Tuning a nanobody against an ArnR1-like winged helix-turn-helix protein

The target is an ArnR1-like winged helix-turn-helix domain-containing protein from Bacillota: MLLPSRMAVLNQMYDEKTVNVDSVMDALRADYGNEKQFNSKMYLDHLLALEANGLVEMSSYNLDEKDNLVMHYAITEDGRHTVDKYVDQKYRRN

The starting binder is a nanobody: ELQLVESGGGLVQAGGSLTVSCAASGFTISTYFMHWSRQAPGKERELVATIIGNILPYYADTVKGRFTISRDNAKNTLYLQMNSLKPEDTAMYYCARRDRRDRQKMYWGQGTQVTVSG

Predicted complex (target, then binder):
């Protein structure tokens, strides 16, 4: 049973990994890659929403060769506690 | 309504310093990617510096070590301190806000002219 995609993003970051939109999508492609919402705009929205709730924070950014912004996020302690509670409640049996 | 108004441009001698300002209204500057870009006559617009939150600012290689981007959240104003100015820094300097969701979409001010005489 799959986590909701926004929670899957947060869960992917649990182990001190920094992510950007592309890297987190790469990590989730096997399980989420066929969903209609599996695109860069929706996954950026996930990271922005998690940041707004204090669950992740942007730690750095860079510009790629086409001058597109690439933002790098890390999970916060509140984010880790949220994963612990949510995974235990909903998906622990799996 | 969103407005970005640049000021503080002018004529300065090579080696000199100048600070340009961008007064923002219609949004809270500290929560957006804010940029300084510049455009010299006959050239494309060039990203100069970027600031967001408390993260280390970005600078183009051509200005790194000489320019400092900053903001005053109480005044909702963005700044660019330019030191060791060179004639090639001559350009119209633009303040810009990046859209939150469409990362290629920018909102621009009218610009302020900086002219560095050699």
């Amino acid at each position: 049973m799959l986590l909701p995609s926004r929670m899957a993003v947060l869960n992917q970051m649990y182990d001190e990994k920094t992510v950007n939109v592309d890297s987190v999508m790469d990590a989730l492609r096997a399980d989420y890659g066929n969903e209609k919402q599996f695109n860069s705009k929706m996954y950026l929205d996930h990271l922005l929403a998690l940041e707004a709730n204090g669950l992740v924070e942007m730690s750095s950014y860079n510009l790629d060769e086409k001058d597109n912004l690439v933002m790098h996020y890390a999970i916060t302690e509140d984010g880790r506690h949220t994963v612990d509670k949510y995974v235990d409640q909903k998906y622990r049996r799996n | 309504e969103l407005q970005l108004v640049e000021s503080g441009g002018g004529l300065v001698q090579a080696g000199g310093s100048l600070t340009v300002s961008c007064a923002a209204s219609g949004f809270t500057i500290s929560t957006y990617f804010m940029h300084w870009s510049r455009q010299a006559p006959g050239k494309e617009r060039e990203l100069v510096a970027t600031i967001i939150g408390n993260i280390l600012p970005y600078y183009a290689d051509t200005v790194k070590g000489r320019f400092t981007i900053s903001r005053d959240n109480a005044k909702n104003t963005l700044y660019l301190q330019m030191n060791s100015l060179k004639p090639e820094d001559t350009a119209m300097y633009y303040c810009a806000r990046r859209d939150r969701r469409d990362r290629q979409k920018m909102y621009w001010g009218q610009g302020t002219q900086v002219t560095v005489s050699g």

The site centers on the target's strands, from Met58 to Met71, with a helix alongside. The nanobody meets the strands with its three binding loops, CDR1, CDR2 and CDR3, and reaches the helix with CDR3. Numbering is sequential along each chain and follows no antibody scheme.

Every effect described here comes from a model's assessment of a predicted interface, so structures and outcomes alike are computed rather than measured. Each design is made from and compared with the best so far, called the template.

What does p.Phe33Met do in CDR1? Predicted affinity falls. The binder's Phe33 rests against target residues Met58, Tyr61, Leu69 and Met71, while the methionine variant cannot be placed reliably. Methionine is also hydrophobic, so the patch may need the shape and rigidity of a ring.

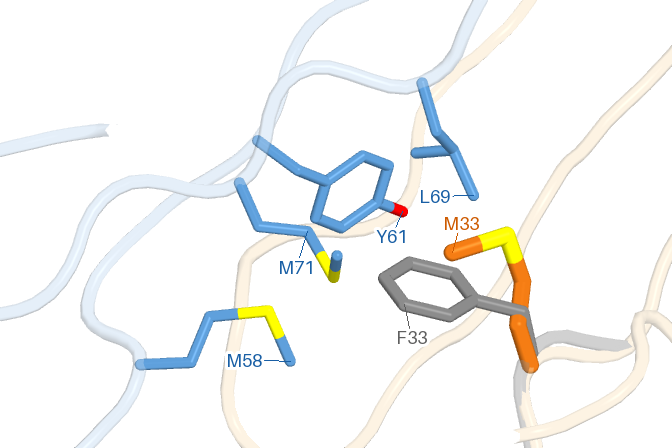
The p.Phe33Met variant is overlaid on the template's pose, with the old side chain gray, the new one orange, and target Met58, Tyr61, Leu69 and Met71 blue. Here and below, any dashes link polar atoms that lie close in one sampled model; the discussion ignores those that don't recur across predictions.

How does p.Ile55Leu fare in CDR2? Computed binding goes up, and this design becomes the template. Both side chains lie against target Met58, Ser59, Ser60 and Tyr61, so the contacts alone do not explain the gain. Moving the branch one carbon farther from the backbone may allow a more comfortable fit.

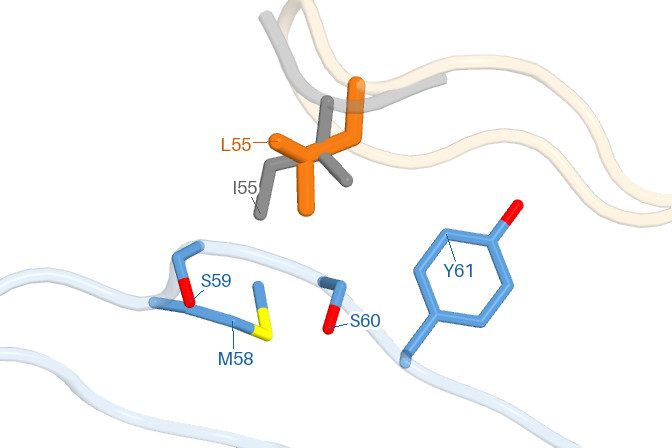
The p.Ile55Leu mutation is shown with target Met58, Ser59, Ser60 and Tyr61.

What about p.Arg98Leu in CDR3? Predicted affinity is essentially unchanged, and the template keeps arginine. Either residue touches target Leu69, which suggests that leucine can stand in for the hydrocarbon stem of arginine.

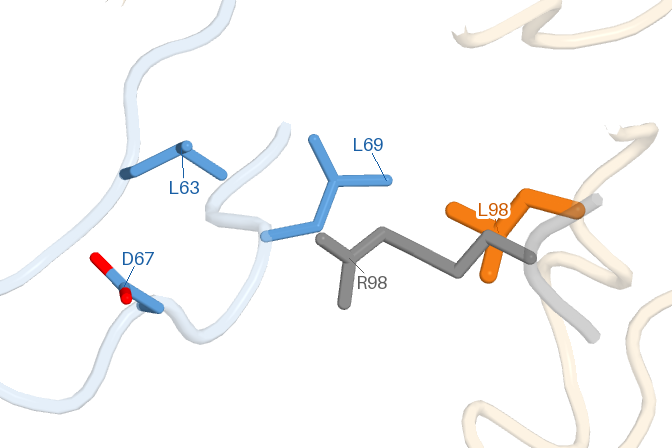
The p.Arg98Leu mutation appears beside target Leu63, Asp67 and Leu69.

What happens with p.Leu55Gln? The modelled interaction gets much weaker. Leucine covers the target strand from Met58 to Tyr61, whereas glutamine leaves no dependable binding arrangement. Burying a polar amide here probably costs more than burying leucine or isoleucine.

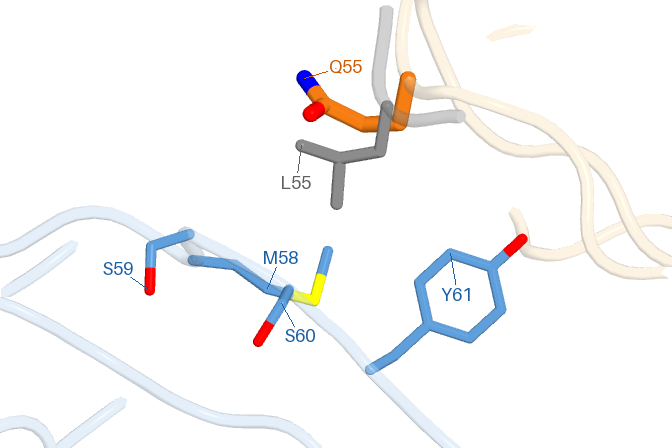
The p.Leu55Gln variant is overlaid on the template's pose near target Met58 through Tyr61.

How does the complex respond to p.Arg100His in CDR3? The mutation is strongly disfavored by the calculation. In the template, the binder's Arg100 forms a salt bridge with target Glu51. With histidine the nanobody's position is uncertain, so it is unclear whether charge or shape is responsible.

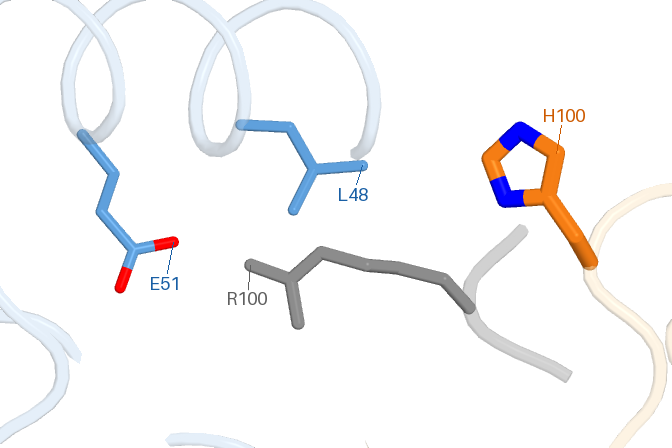
The p.Arg100His variant is overlaid on the template's pose near target Leu48 and Glu51.

And p.Arg100Tyr at the same position? Predicted affinity falls sharply. The arrangement that pairs arginine with target Glu51 gives way to a poorly defined complex. Histidine and tyrosine both carry a rigid ring close to the backbone, which this spot may not accommodate.

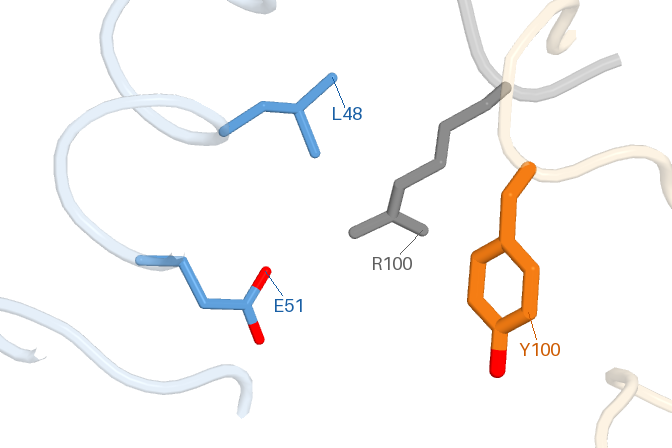
The p.Arg100Tyr mutation is drawn with target Leu48 and Glu51.

What is the effect of p.Thr50Phe in CDR2? It is predicted to destabilize the complex greatly. The binder's Thr50 sits against target Tyr61 and makes a backbone hydrogen bond to it. Phenylalanine yields no convincing fit, plausibly because its ring crowds a space suited to a small residue.

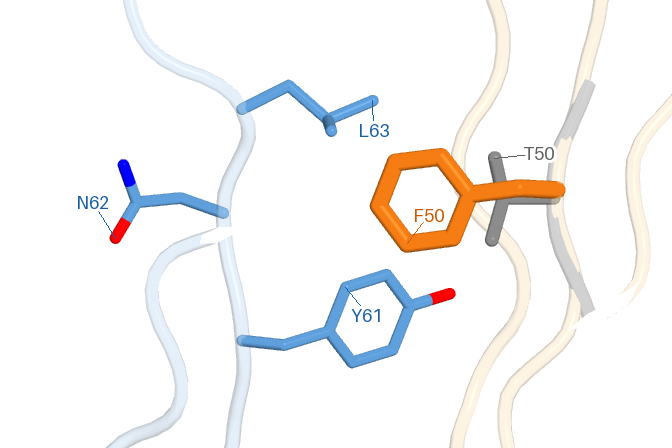
The p.Thr50Phe variant is overlaid on the template's pose near target Tyr61, Asn62 and Leu63.

What do p.Thr50Met and p.Arg98Met do together? Computed binding goes far down. Thr50 and Arg98 normally meet target Tyr61 and Leu69, respectively, but this design has no trustworthy placement. Crowding at position 50 would agree with the phenylalanine result, although neither methionine is tested alone.

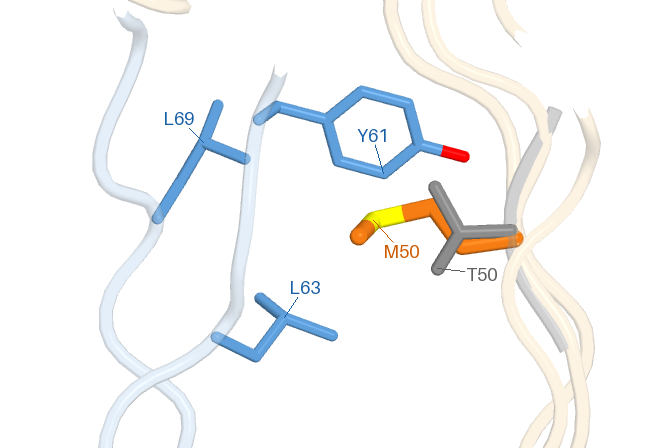
The p.Thr50Met mutation is overlaid on the template's pose near target Tyr61, Leu63 and Leu69.

How does the CDR2 pair p.Ile52Tyr and p.Leu56Tyr perform? The modelled interaction gets stronger, and both mutations enter the template. Tyr52 retains the contacts with target Met58 and Tyr61, and Tyr56 retains a backbone hydrogen bond to Tyr61. Nearby, the binder's Tyr58 gains contact with target Asn62 and gives up its own backbone hydrogen bond to Tyr61. A broader ring at position 52 may cover the strand better, but the credit cannot be divided between the mutations.

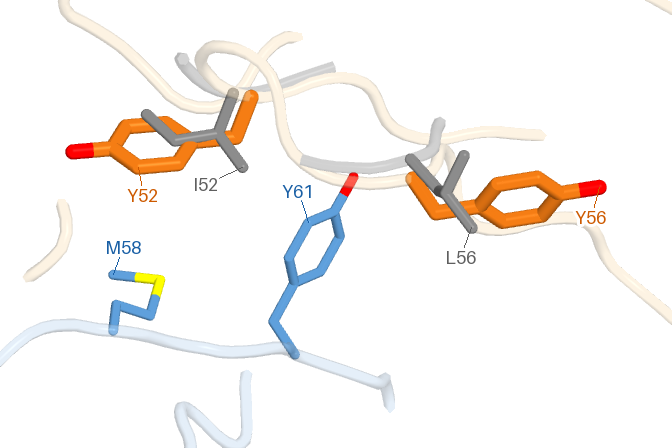
The p.Ile52Tyr and p.Leu56Tyr mutations are shown with target Met58 and Tyr61.

What follows from combining p.Phe33Arg with p.Tyr52Leu? Predicted affinity falls steeply. The template's two rings share target Met58 and Tyr61, with Phe33 also reaching Leu69 and Met71, and without them no clear binding mode emerges. A charge on that hydrophobic patch is a likely liability, though either mutation could contribute.

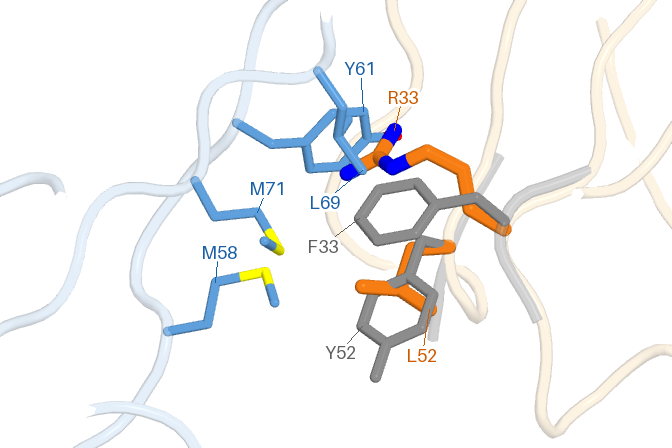
The p.Phe33Arg and p.Tyr52Leu mutations are overlaid on the template's pose near target Met58, Tyr61, Leu69 and Met71.

Where does p.Tyr52His leave the design? Computed binding goes down. Histidine still touches target Met58 and Tyr61 and even adds a backbone hydrogen bond to Tyr61, so the contacts offer no obvious cause. Its smaller, more polar ring may bury less hydrophobic surface.

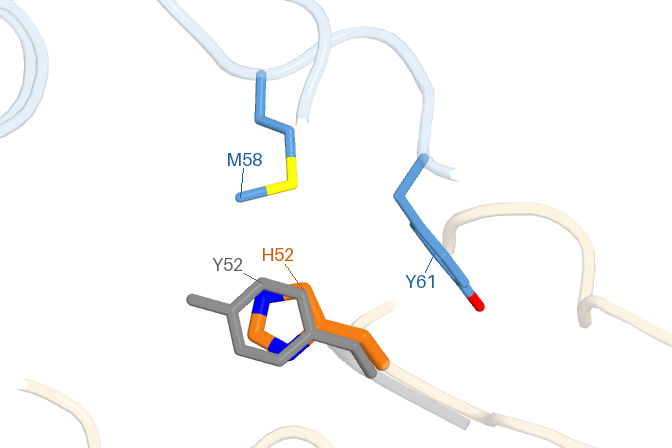
The p.Tyr52His mutation appears beside target Met58 and Tyr61.

What does p.Phe33Met do now that CDR2 has changed? The calculation strongly disfavors it. Phe33 still lies among target Met58, Tyr61, Leu69 and Met71, and methionine again leaves the docking uncertain. The revised CDR2 apparently cannot make up for the missing ring.

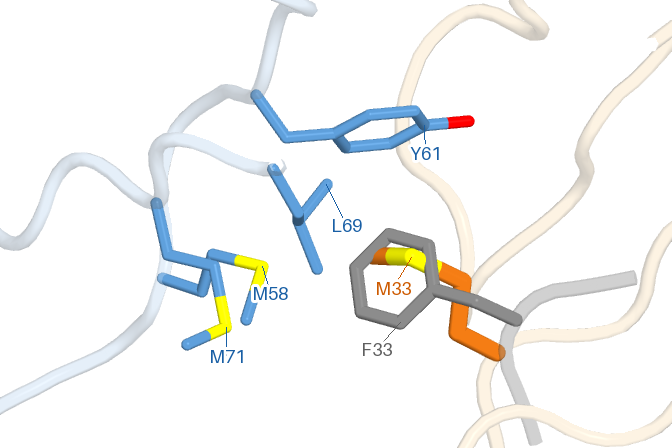
The p.Phe33Met mutation is drawn with target Met58, Tyr61, Leu69 and Met71.

How do p.Arg100Ile and p.Asp102Asn fare together in CDR3? The modelled interaction gets far weaker. In this template, Arg100 pairs with target Glu51 and also leans on Met71, while the binder's Asp102 has no consistent partner on the target. The double mutant's placement is too uncertain to reveal which change matters.

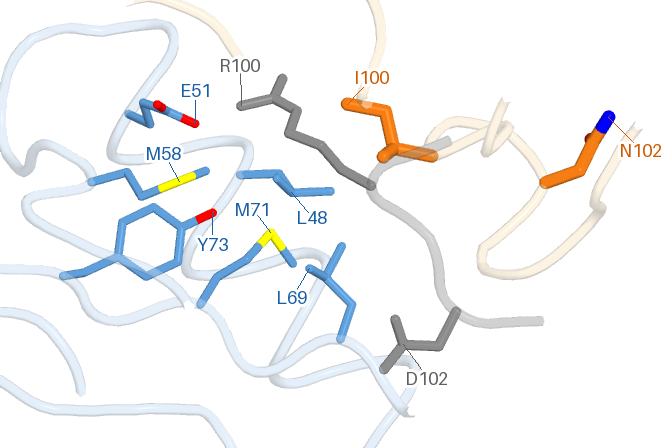
The p.Arg100Ile and p.Asp102Asn mutations are overlaid on the template's pose near target residues including Leu48, Glu51 and Met71.

What does p.Arg100Ile do alone? It is predicted to stabilize the complex, and it joins the template. Isoleucine gives up the salt bridge to target Glu51 but keeps the contact with Met71. The charge is therefore dispensable, and a compact hydrophobic side chain seems to suit this spot better than the rings tried on an earlier template.

This design differs from the previous one only at position 102, which implicates p.Asp102Asn in that loss, at least alongside Ile100. Asp102 may help hold the loop in shape.

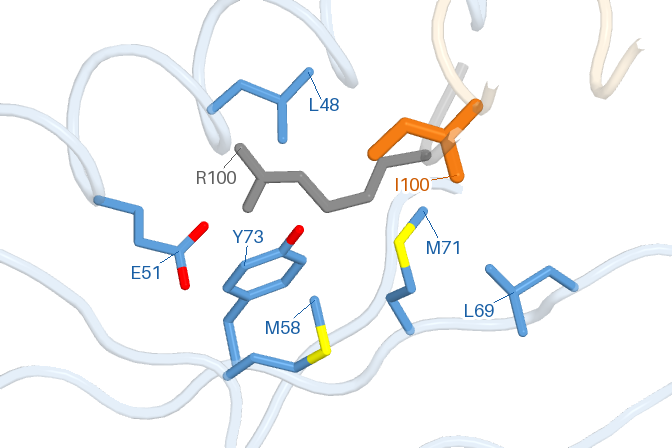
The p.Arg100Ile mutation is shown with target residues including Leu48, Glu51 and Met71.

What comes of p.Arg98Tyr? Predicted affinity falls a long way. Tyrosine keeps the contact with target Leu69 but lacks arginine's hydrogen bond to the backbone of target Asp67. The binder's Gln104 also stops touching Leu69 and loses its hydrogen bond to that residue's backbone, suggesting that the ring disturbs other parts of CDR3.

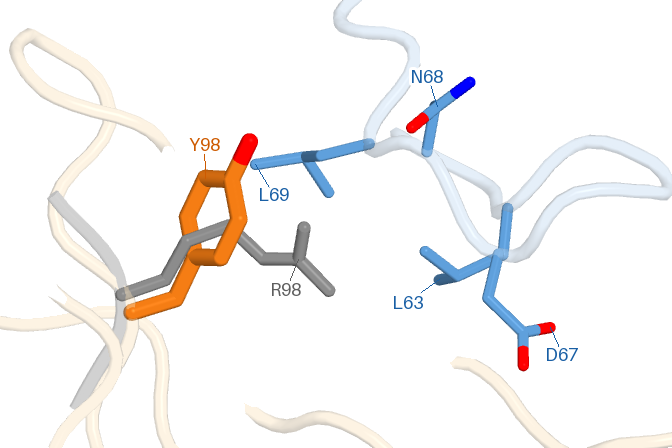
The p.Arg98Tyr mutation appears beside target Leu63, Asp67, Asn68 and Leu69.

How does p.Phe33Met behave with Ile100 in place? Computed binding goes down sharply, and the template keeps phenylalanine. Its contacts with target Met58, Tyr61, Leu69 and Met71 have no reliable counterpart in the methionine model. The preference holds across different templates, so it probably reflects the patch itself.

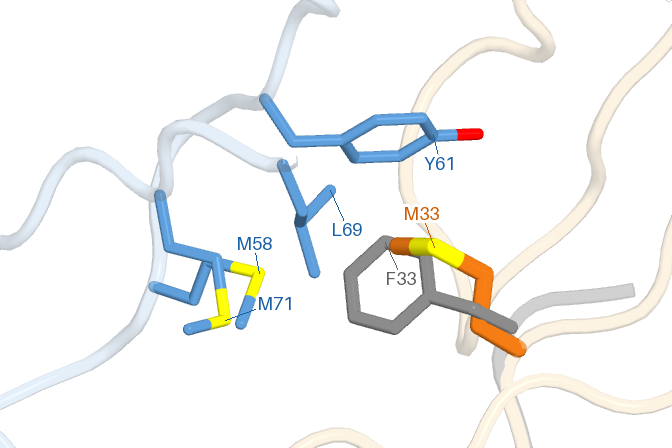
The p.Phe33Met mutation is shown among target Met58, Tyr61, Leu69 and Met71.

The best design carries p.Ile52Tyr, p.Ile55Leu, p.Leu56Tyr and p.Arg100Ile. The calculation favors it over the start by a wide margin, with moderate confidence in the predicted interface.

Its sequence is: ELQLVESGGGLVQAGGSLTVSCAASGFTISTYFMHWSRQAPGKERELVATIYGNLYPYYADTVKGRFTISRDNAKNTLYLQMNSLKPEDTAMYYCARRDIRDRQKMYWGQGTQVTVSG

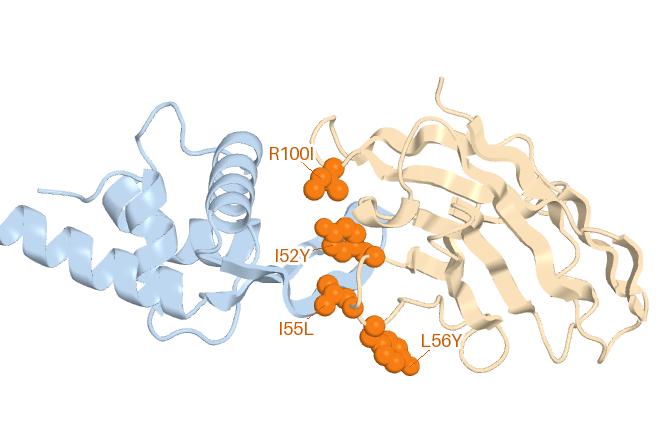
The whole final complex shows the target in pale blue and the binder in pale orange, with side chains that differ from the start as orange spheres.

Against this target, the predictions favor hydrophobic and aromatic coverage of the strand surface formed by Met58, Tyr61, Leu69 and Met71. On the binder, that means phenylalanine at 33, leucine at 55, isoleucine at 100 and the jointly introduced tyrosines at 52 and 56. A small threonine suits position 50, which joins 52 and 56 in making backbone hydrogen bonds to target Tyr61.

Around this core, the favored model has the binder's Arg98 and Gln104 hydrogen bonding to the target backbone at Asp67 and Leu69. The binder's Arg101 pairs with target Asp45, and its Leu47 and Tyr58 cover target Leu63, although of these outer residues only Arg98 is varied.

The predictions argue against removing the ring at binder position 33, adding bulk at 50, or placing histidine at 52, a polar amide at 55 or aromatic rings at 98 and 100. They also favor keeping Asp102, even though it makes no lasting contact with the target.